Q: The target is Immunity protein 35 domain-containing protein, from Xanthomonas.

Target sequence: MDDILKSLRADVDNQESDDGYFSLGFLIDQERAGLPYNIGLCRDEIEDPGCLYIEADDQIHGFATRRARYAFNGNVLAIELLDDHVFHWTGSKVVKIIVPEGQAQQVAACVASMFSGIGG

Starting minibinder: PSELVSRQLAEVLRAVREQGVTKEDIYRLGEEMGVFDYIIRAAFIIYDKREEIIEAVERGDYERVDALVAPVRYKTRRVIKLFRDIVRRLQ

Co-folded model of the target and the binder:
Amino acid sequence: MDDILKSLRADVDNQESDDGYFSLGFLIDQERAGLPYNIGLCRDEIEDPGCLYIEADDQIHGFATRRARYAFNGNVLAIELLDDHVFHWTGSKVVKIIVPEGQAQQVAACVASMFSGIGG
Amino acid sequence: PSELVSRQLAEVLRAVREQGVTKEDIYRLGEEMGVFDYIIRAAFIIYDKREEIIEAVERGDYERVDALVAPVRYKTRRVIKLFRDIVRRLQ
């Protein structure tokens, strides 16, 4: 199943943290049943070096990973999990998020930093 | 959290206490600022433990701070930012 989500708004925090903290959230358009309402990503190089935290809706679905990769083409962000985790609503290792066009550059800069060193 | 982040959290929680910030304030102002629900919920968890966190930092008991924020560990620094923004708005 292609798991393509439309994000109505992104929350990007990558410039006010000089100490390696990055936060990225997406509000997901509820186009159909069974979608998460939010997807959040956090990276904190002081507290948890080399670790990317991903959560959809609630911390019960959250997980930390050291192995993930991304692709960002136009305004579509694809995230692939390379460890044993899956996205809970599909059981898939891949999600694609259509980012608001006005926020594409901000999201692109944030994910580049957020995924640095993750994937290897 | 690190000693630094723990001290920042206690500092902002002292300000939250001094300004009389309520959960209703956090929800209302969080929504006005466009903060997503999963961050607001994390803020509620930390808010409920605010006195214990402040006391632990005053003792230098950072293992206790780790335990108190454990359910929302990865969101703690984002919550600090939210509380700072709320305090600023209420001044």

A: Every structure and outcome here is a computed prediction, with nothing measured at the bench.

Q: For the first round, what does the binder mutation F36Y do to binding?

A: It is predicted to impair it. The binder's loop residue F36 rests against target strand residues R9, D11, G25, F26 and L27. Tyrosine keeps those contacts and adds hydrogen bonds to R9, but binder Y38 loses target N38. The extra hydroxyl may be awkward to accommodate.

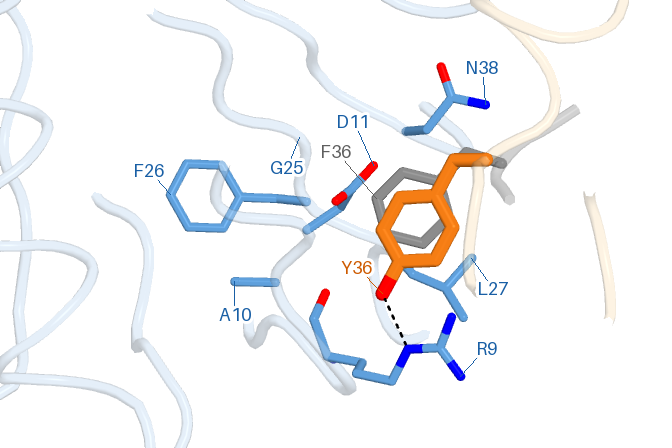
F36Y, with the old side chain gray, the new one orange, and target residues including R9, D11 and L27 blue. These views use one predicted model apiece and draw its polar contacts as dashes; some don't hold up in repeat predictions, and the text doesn't count them.

Q: Is F36V a favourable change?

A: It is neutral in the model, so the start remains the baseline. Valine reaches only target D11 and G25, but binder R78 and K81 gain contacts with target D13, which may compensate.

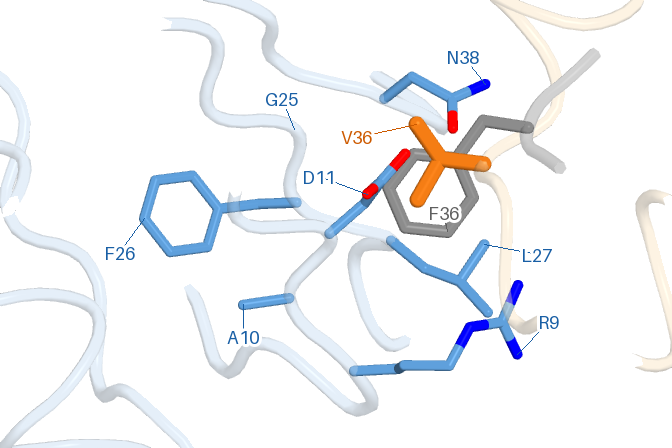
F36V beside target R9, D11, G25 and L27.

Q: Is binding better after R77L+K81E, or not?

A: It is predicted to be far worse. In the binder's last helix, R77 forms salt bridges with target D19 and D44, while K81 grazes target D13. The variant cannot be placed reliably. Losing two positive charges and adding a negative one probably suits this acidic surface poorly.

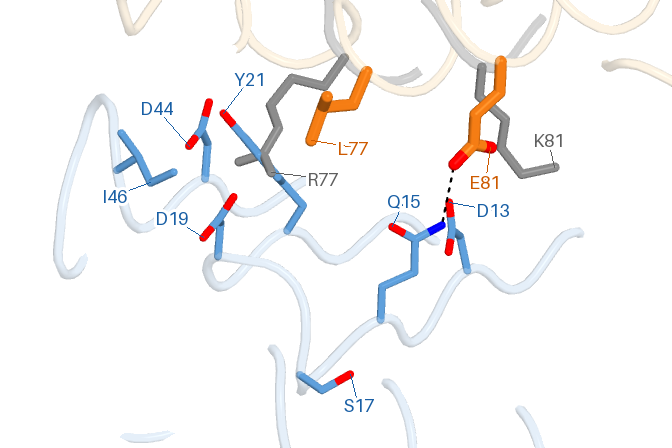
R77L+K81E near target D13, D19, Y21 and D44.

Q: Would I regret ordering R77V+R78E?

A: Probably, since modelled binding gets far worse. The mutations remove arginines that pair with target D19, D44 and D11, and no dependable binding arrangement emerges. Glutamate may also repel D11, though the two effects cannot be separated.

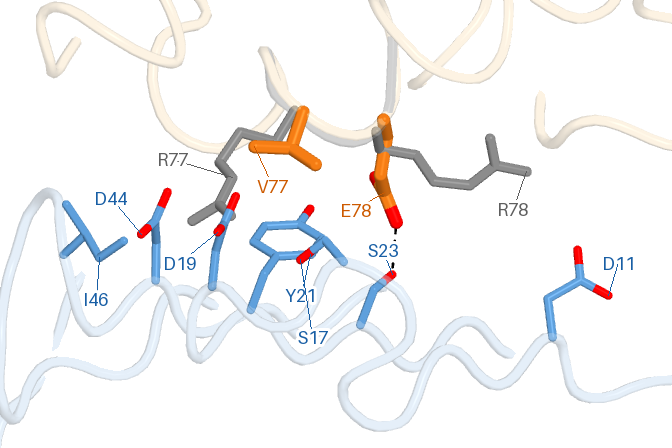
R77V+R78E near target D11, D19, Y21 and D44.

Q: Will R41Y+R78F let the binder engage more strongly?

A: No, less strongly, by prediction. Binder position 41, in the third helix, loses its hydrogen bond to the backbone of target D57. F78 lies against target Y21, F22, S23 and C42 but gives up the D11 salt bridge. The added packing apparently does not repay the lost polar contacts.

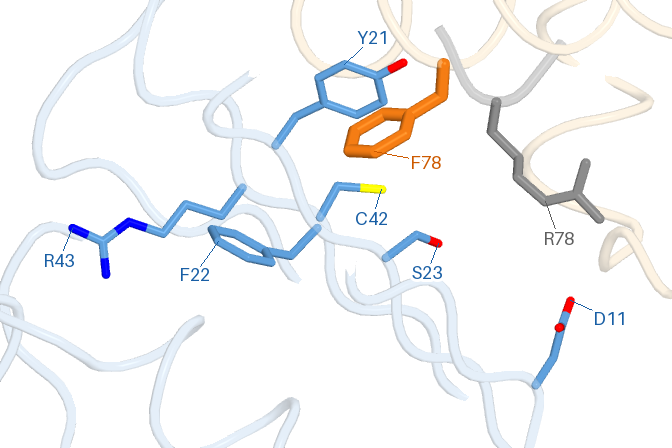
R78F among target D11, Y21, S23 and C42.

Q: How does G34Q+D37A affect binding?

A: It severely impairs predicted binding, leaving the binder's position uncertain. In the baseline, the backbone of binder G34 hydrogen-bonds to target R9, and binder D37 only brushes target N38. Glycine may permit a loop shape that glutamine resists, but this round does not isolate it.

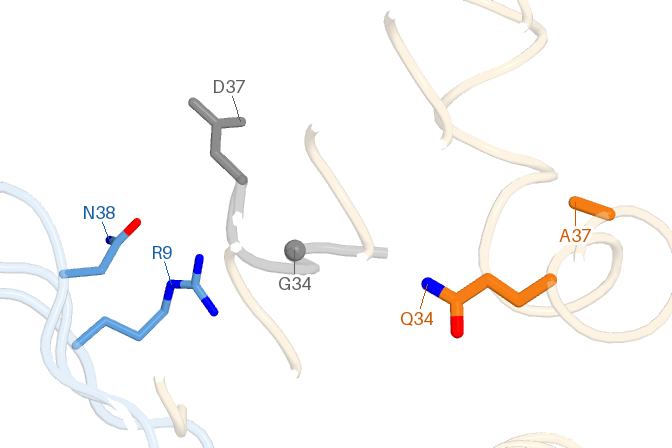
G34Q+D37A laid onto the baseline pose, beside target R9 and N38.

Q: Would you call I45L+R77H favourable?

A: No, the prediction is unfavourable. Binder H77 still touches target Y21 and hydrogen-bonds to D44, but both salt bridges vanish. Binder I45 hardly reaches target Q59, and leucine makes no lasting contact there.

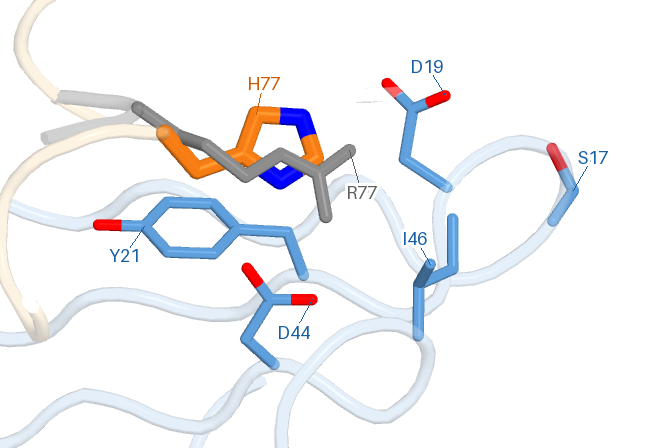
R77H beside target D19, Y21 and D44.

Q: Is binding better after P71S?

A: Not better; it is predicted to be about the same. Proline in this binder loop skims target Q59. Serine adds a backbone hydrogen bond to Q59, and binder K75 also bonds to it, yet neither brings a clear benefit. The baseline keeps proline.

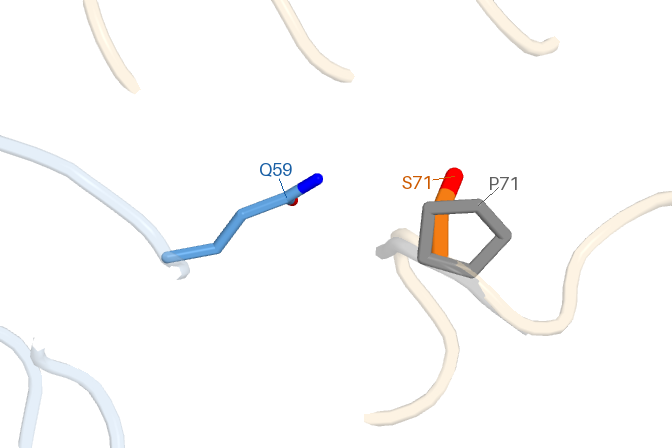
P71S next to target Q59.

Q: Is R77I something I'd regret ordering?

A: Probably, as computed binding gets worse. Isoleucine preserves the packing against target Y21 and D44 but cannot form salt bridges with D19 and D44. That suggests arginine's charge matters beyond the space it fills.

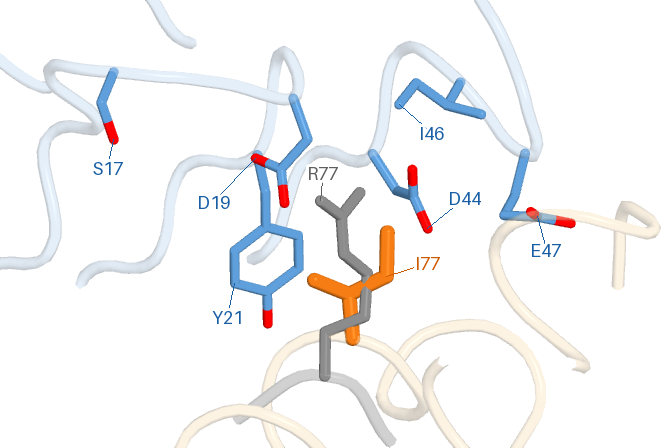
R77I near target D19, Y21, D44 and I46.

Q: Will F36E+K75R strengthen the binder's hold?

A: No, the predicted hold is far weaker, with no trustworthy model of the complex. Binder K75 pairs with target E55, and arginine retains that positive charge. F36E seems the likelier cause, putting an acid where a nonpolar ring meets target D11, but neither mutation is seen alone.

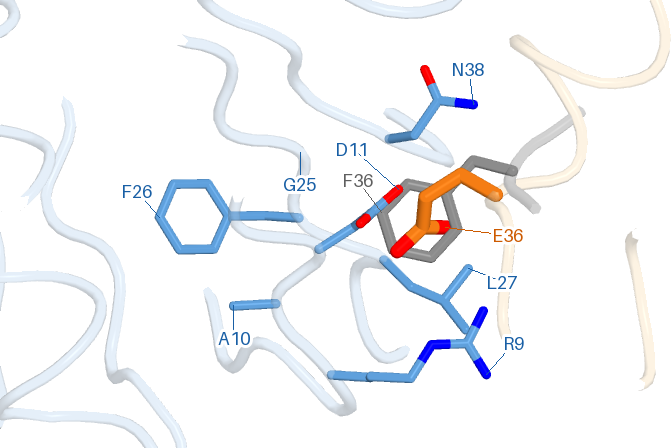
F36E beside target R9, D11, F26 and L27.

Q: What does R77H alone do to binding?

A: It impairs it in the model. Histidine sits against target Y21 and D44 and hydrogen-bonds to D44. Being shorter and mostly uncharged, it replaces neither salt bridge, which could also explain the earlier round with I45L.

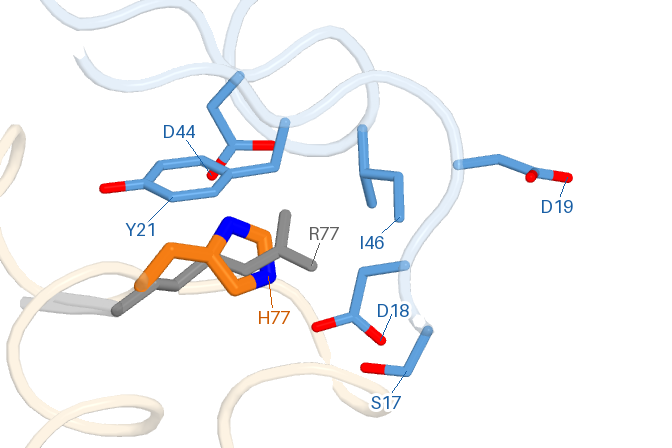
R77H with target D19, Y21, D44 and I46.

Q: Does D37T count as favourable?

A: It is predicted to be neutral and is not kept. The binder's aspartate scarcely meets target N38, and threonine has no stable partner. This tolerance hints that G34Q was the more damaging half of G34Q+D37A, although alanine could behave differently.

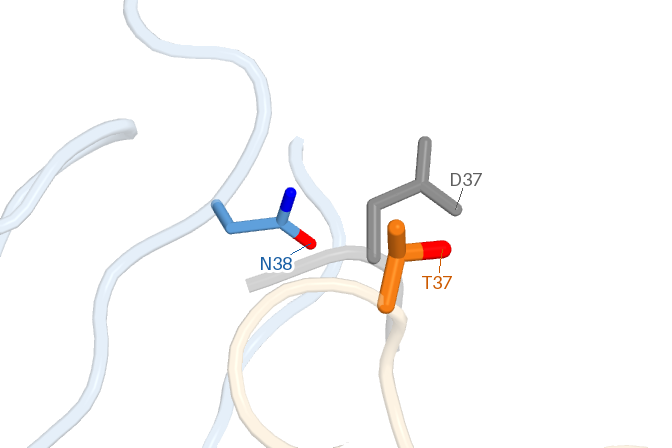
D37T next to target N38.

Q: Is binding better after R41K+R73N, or not?

A: Not better; modelled binding is essentially unchanged. The binder loses R41's hydrogen bond to the target's D57 backbone and R73's salt bridge with target D48, while binder R78 gains contact with target Y21. Those two arginines appear more dispensable than R77.

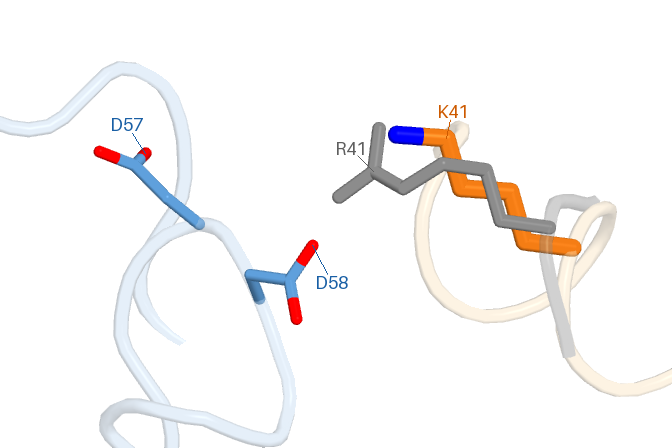
R41K near target D57 and D58.

Q: Would I regret ordering R77A?

A: Probably, because predicted binding worsens. Alanine touches target Y21 but loses D19 and D44, and binder R78 switches its salt bridge from target D11 to D13. Again, an uncharged side chain seems insufficient. The start is still the baseline.

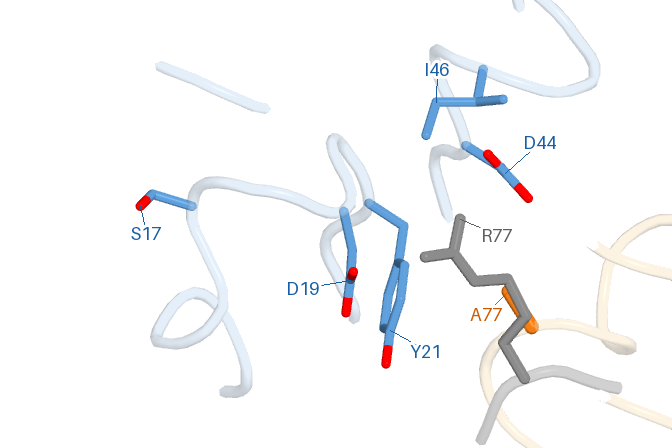
R77A beside target D19, Y21 and D44.

Q: Will F36L+A42V let the binder engage more strongly?

A: Yes, more strongly in the prediction, and this becomes the baseline. Leucine retains phenylalanine's target partners and adds a backbone hydrogen bond to D11. Binder I39 now meets D11 too, and binder R78 lies against target D13 and Y21, though contacts with target G40 and D57 and some packing on D48 disappear. Leucine may seat the loop better. Binder V42 has no persistent target contact but could act indirectly, so the credit belongs to the pair.

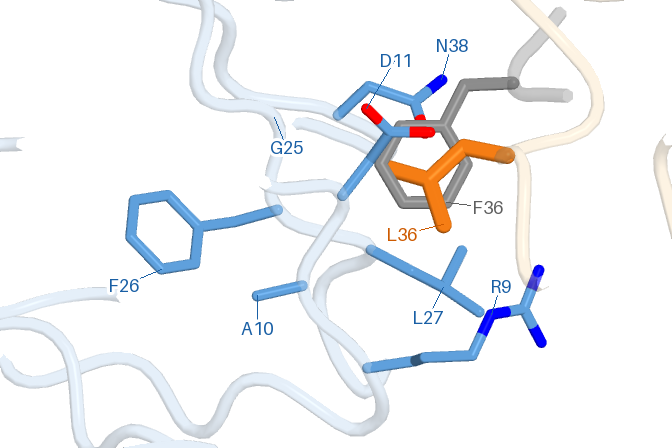
F36L against target R9, D11, G25, F26 and L27.

Q: What does K75Y+K81G do to binding?

A: It improves predicted binding, so both mutations join the baseline. Binder position 75 trades a salt bridge with target E55 for packing against C42 and E55, and binder R77 gains a hydrogen bond to the target's D19 backbone. Glycine surrenders what K81 has in the preceding baseline: packing against target D13 and Y21, plus a D13 salt bridge. Tyrosine's broad ring plausibly outweighs that loss, though its share is not isolated.

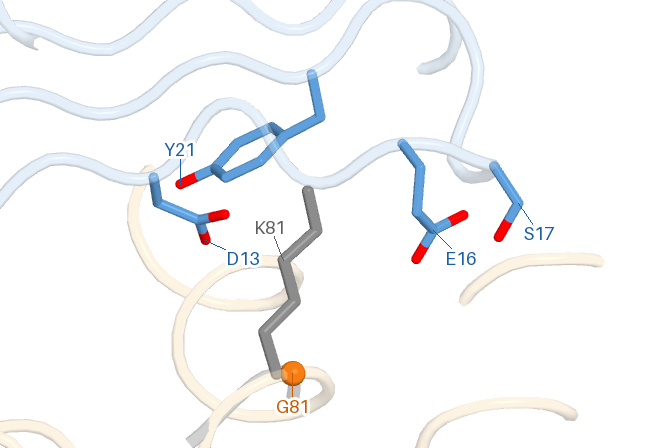
K81G near target D13, E16 and Y21.

Q: Is P1R+V5Y a favourable change?

A: No, it is computed to be unfavourable and is dropped. At the binder's N-terminus, R1 turns a marginal contact with target E47 into a salt bridge, while position 5 leaves E47 for target D44 and I46. Binder S2 loses its hydrogen bonds to E47, and binder R73 shifts from target D48 to E47. The new contacts may displace a better arrangement.

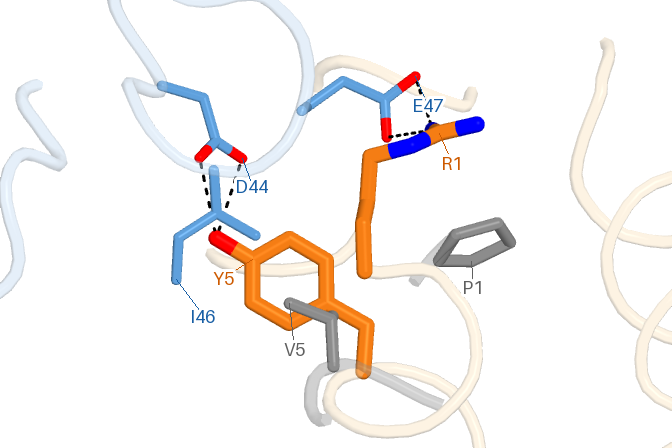
P1R+V5Y beside target D44, I46 and E47.

Q: Is binding better after G81H?

A: Better, yes, as modelled, and H81 enters the baseline. Where glycine offers no consistent contact, histidine hydrogen-bonds to target D13 and nestles against D13, E16 and Y21. A polar ring seems well matched to this mix of acidic and aromatic neighbours.

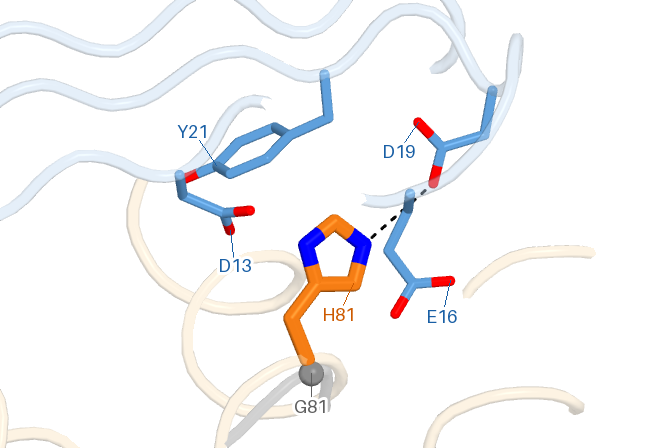
G81H among target D13, E16 and Y21.

Q: Is H81F something I'd regret ordering?

A: Probably; expected binding gets worse, so histidine stays. Phenylalanine keeps target Y21 but loses D13 and E16. Binder I39 and Y75 also lose their packing against target D11 and E55, respectively. A ring without hydrogen-bonding atoms appears to do only part of the job.

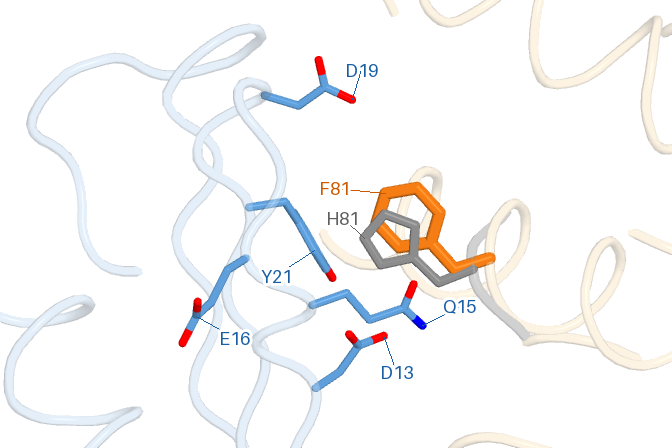
H81F among target D13, E16 and Y21.

Q: Which design comes out best overall?

A: The one carrying F36L+A42V+K75Y+K81H. Its predicted binding is far better than the start's, and its interface is modelled with confidence.

Final sequence: PSELVSRQLAEVLRAVREQGVTKEDIYRLGEEMGVLDYIIRVAFIIYDKREEIIEAVERGDYERVDALVAPVRYYTRRVIHLFRDIVRRLQ

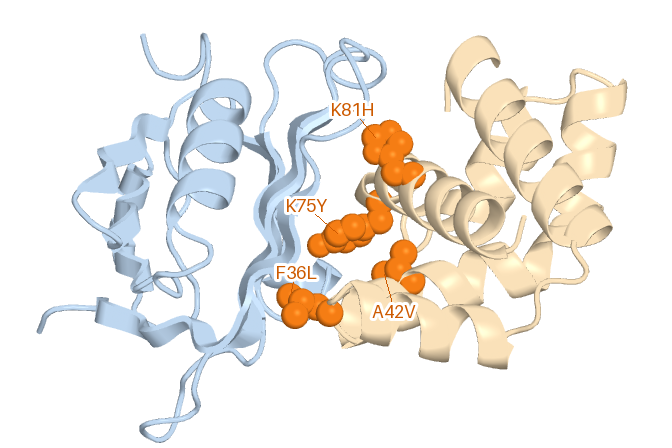
The whole final complex, with the target pale blue, the binder pale orange, and side chains that differ from the start as orange spheres.

Q: What does this target want from a binder?

A: The predictions favour a helix that brings positive charge and rings to an acidic surface. The clearest preference is arginine at binder position 77, bridging target D19 and D44. Around it, the best design pairs binder R78 with target D11 and binder R84 with target E16, and lays binder Y74 and Y75 against target Y53, C42 and E55. Binder position 81 does better with histidine, which hydrogen-bonds to target D13, than with glycine or phenylalanine.

They also favour a nonpolar side chain at binder position 36 against the target's strands, with leucine, alongside V42, faring best. Binder G34 near target R9 and binder S2 near target E47 look worth preserving, whereas binder positions 37, 41, 71 and 73 tolerate some change. The predictions argue against uncharged residues at 77, tyrosine at 36 and extra bulk at the N-terminus. Judging from paired mutations, acids at 36, 78 and 81 are also best avoided.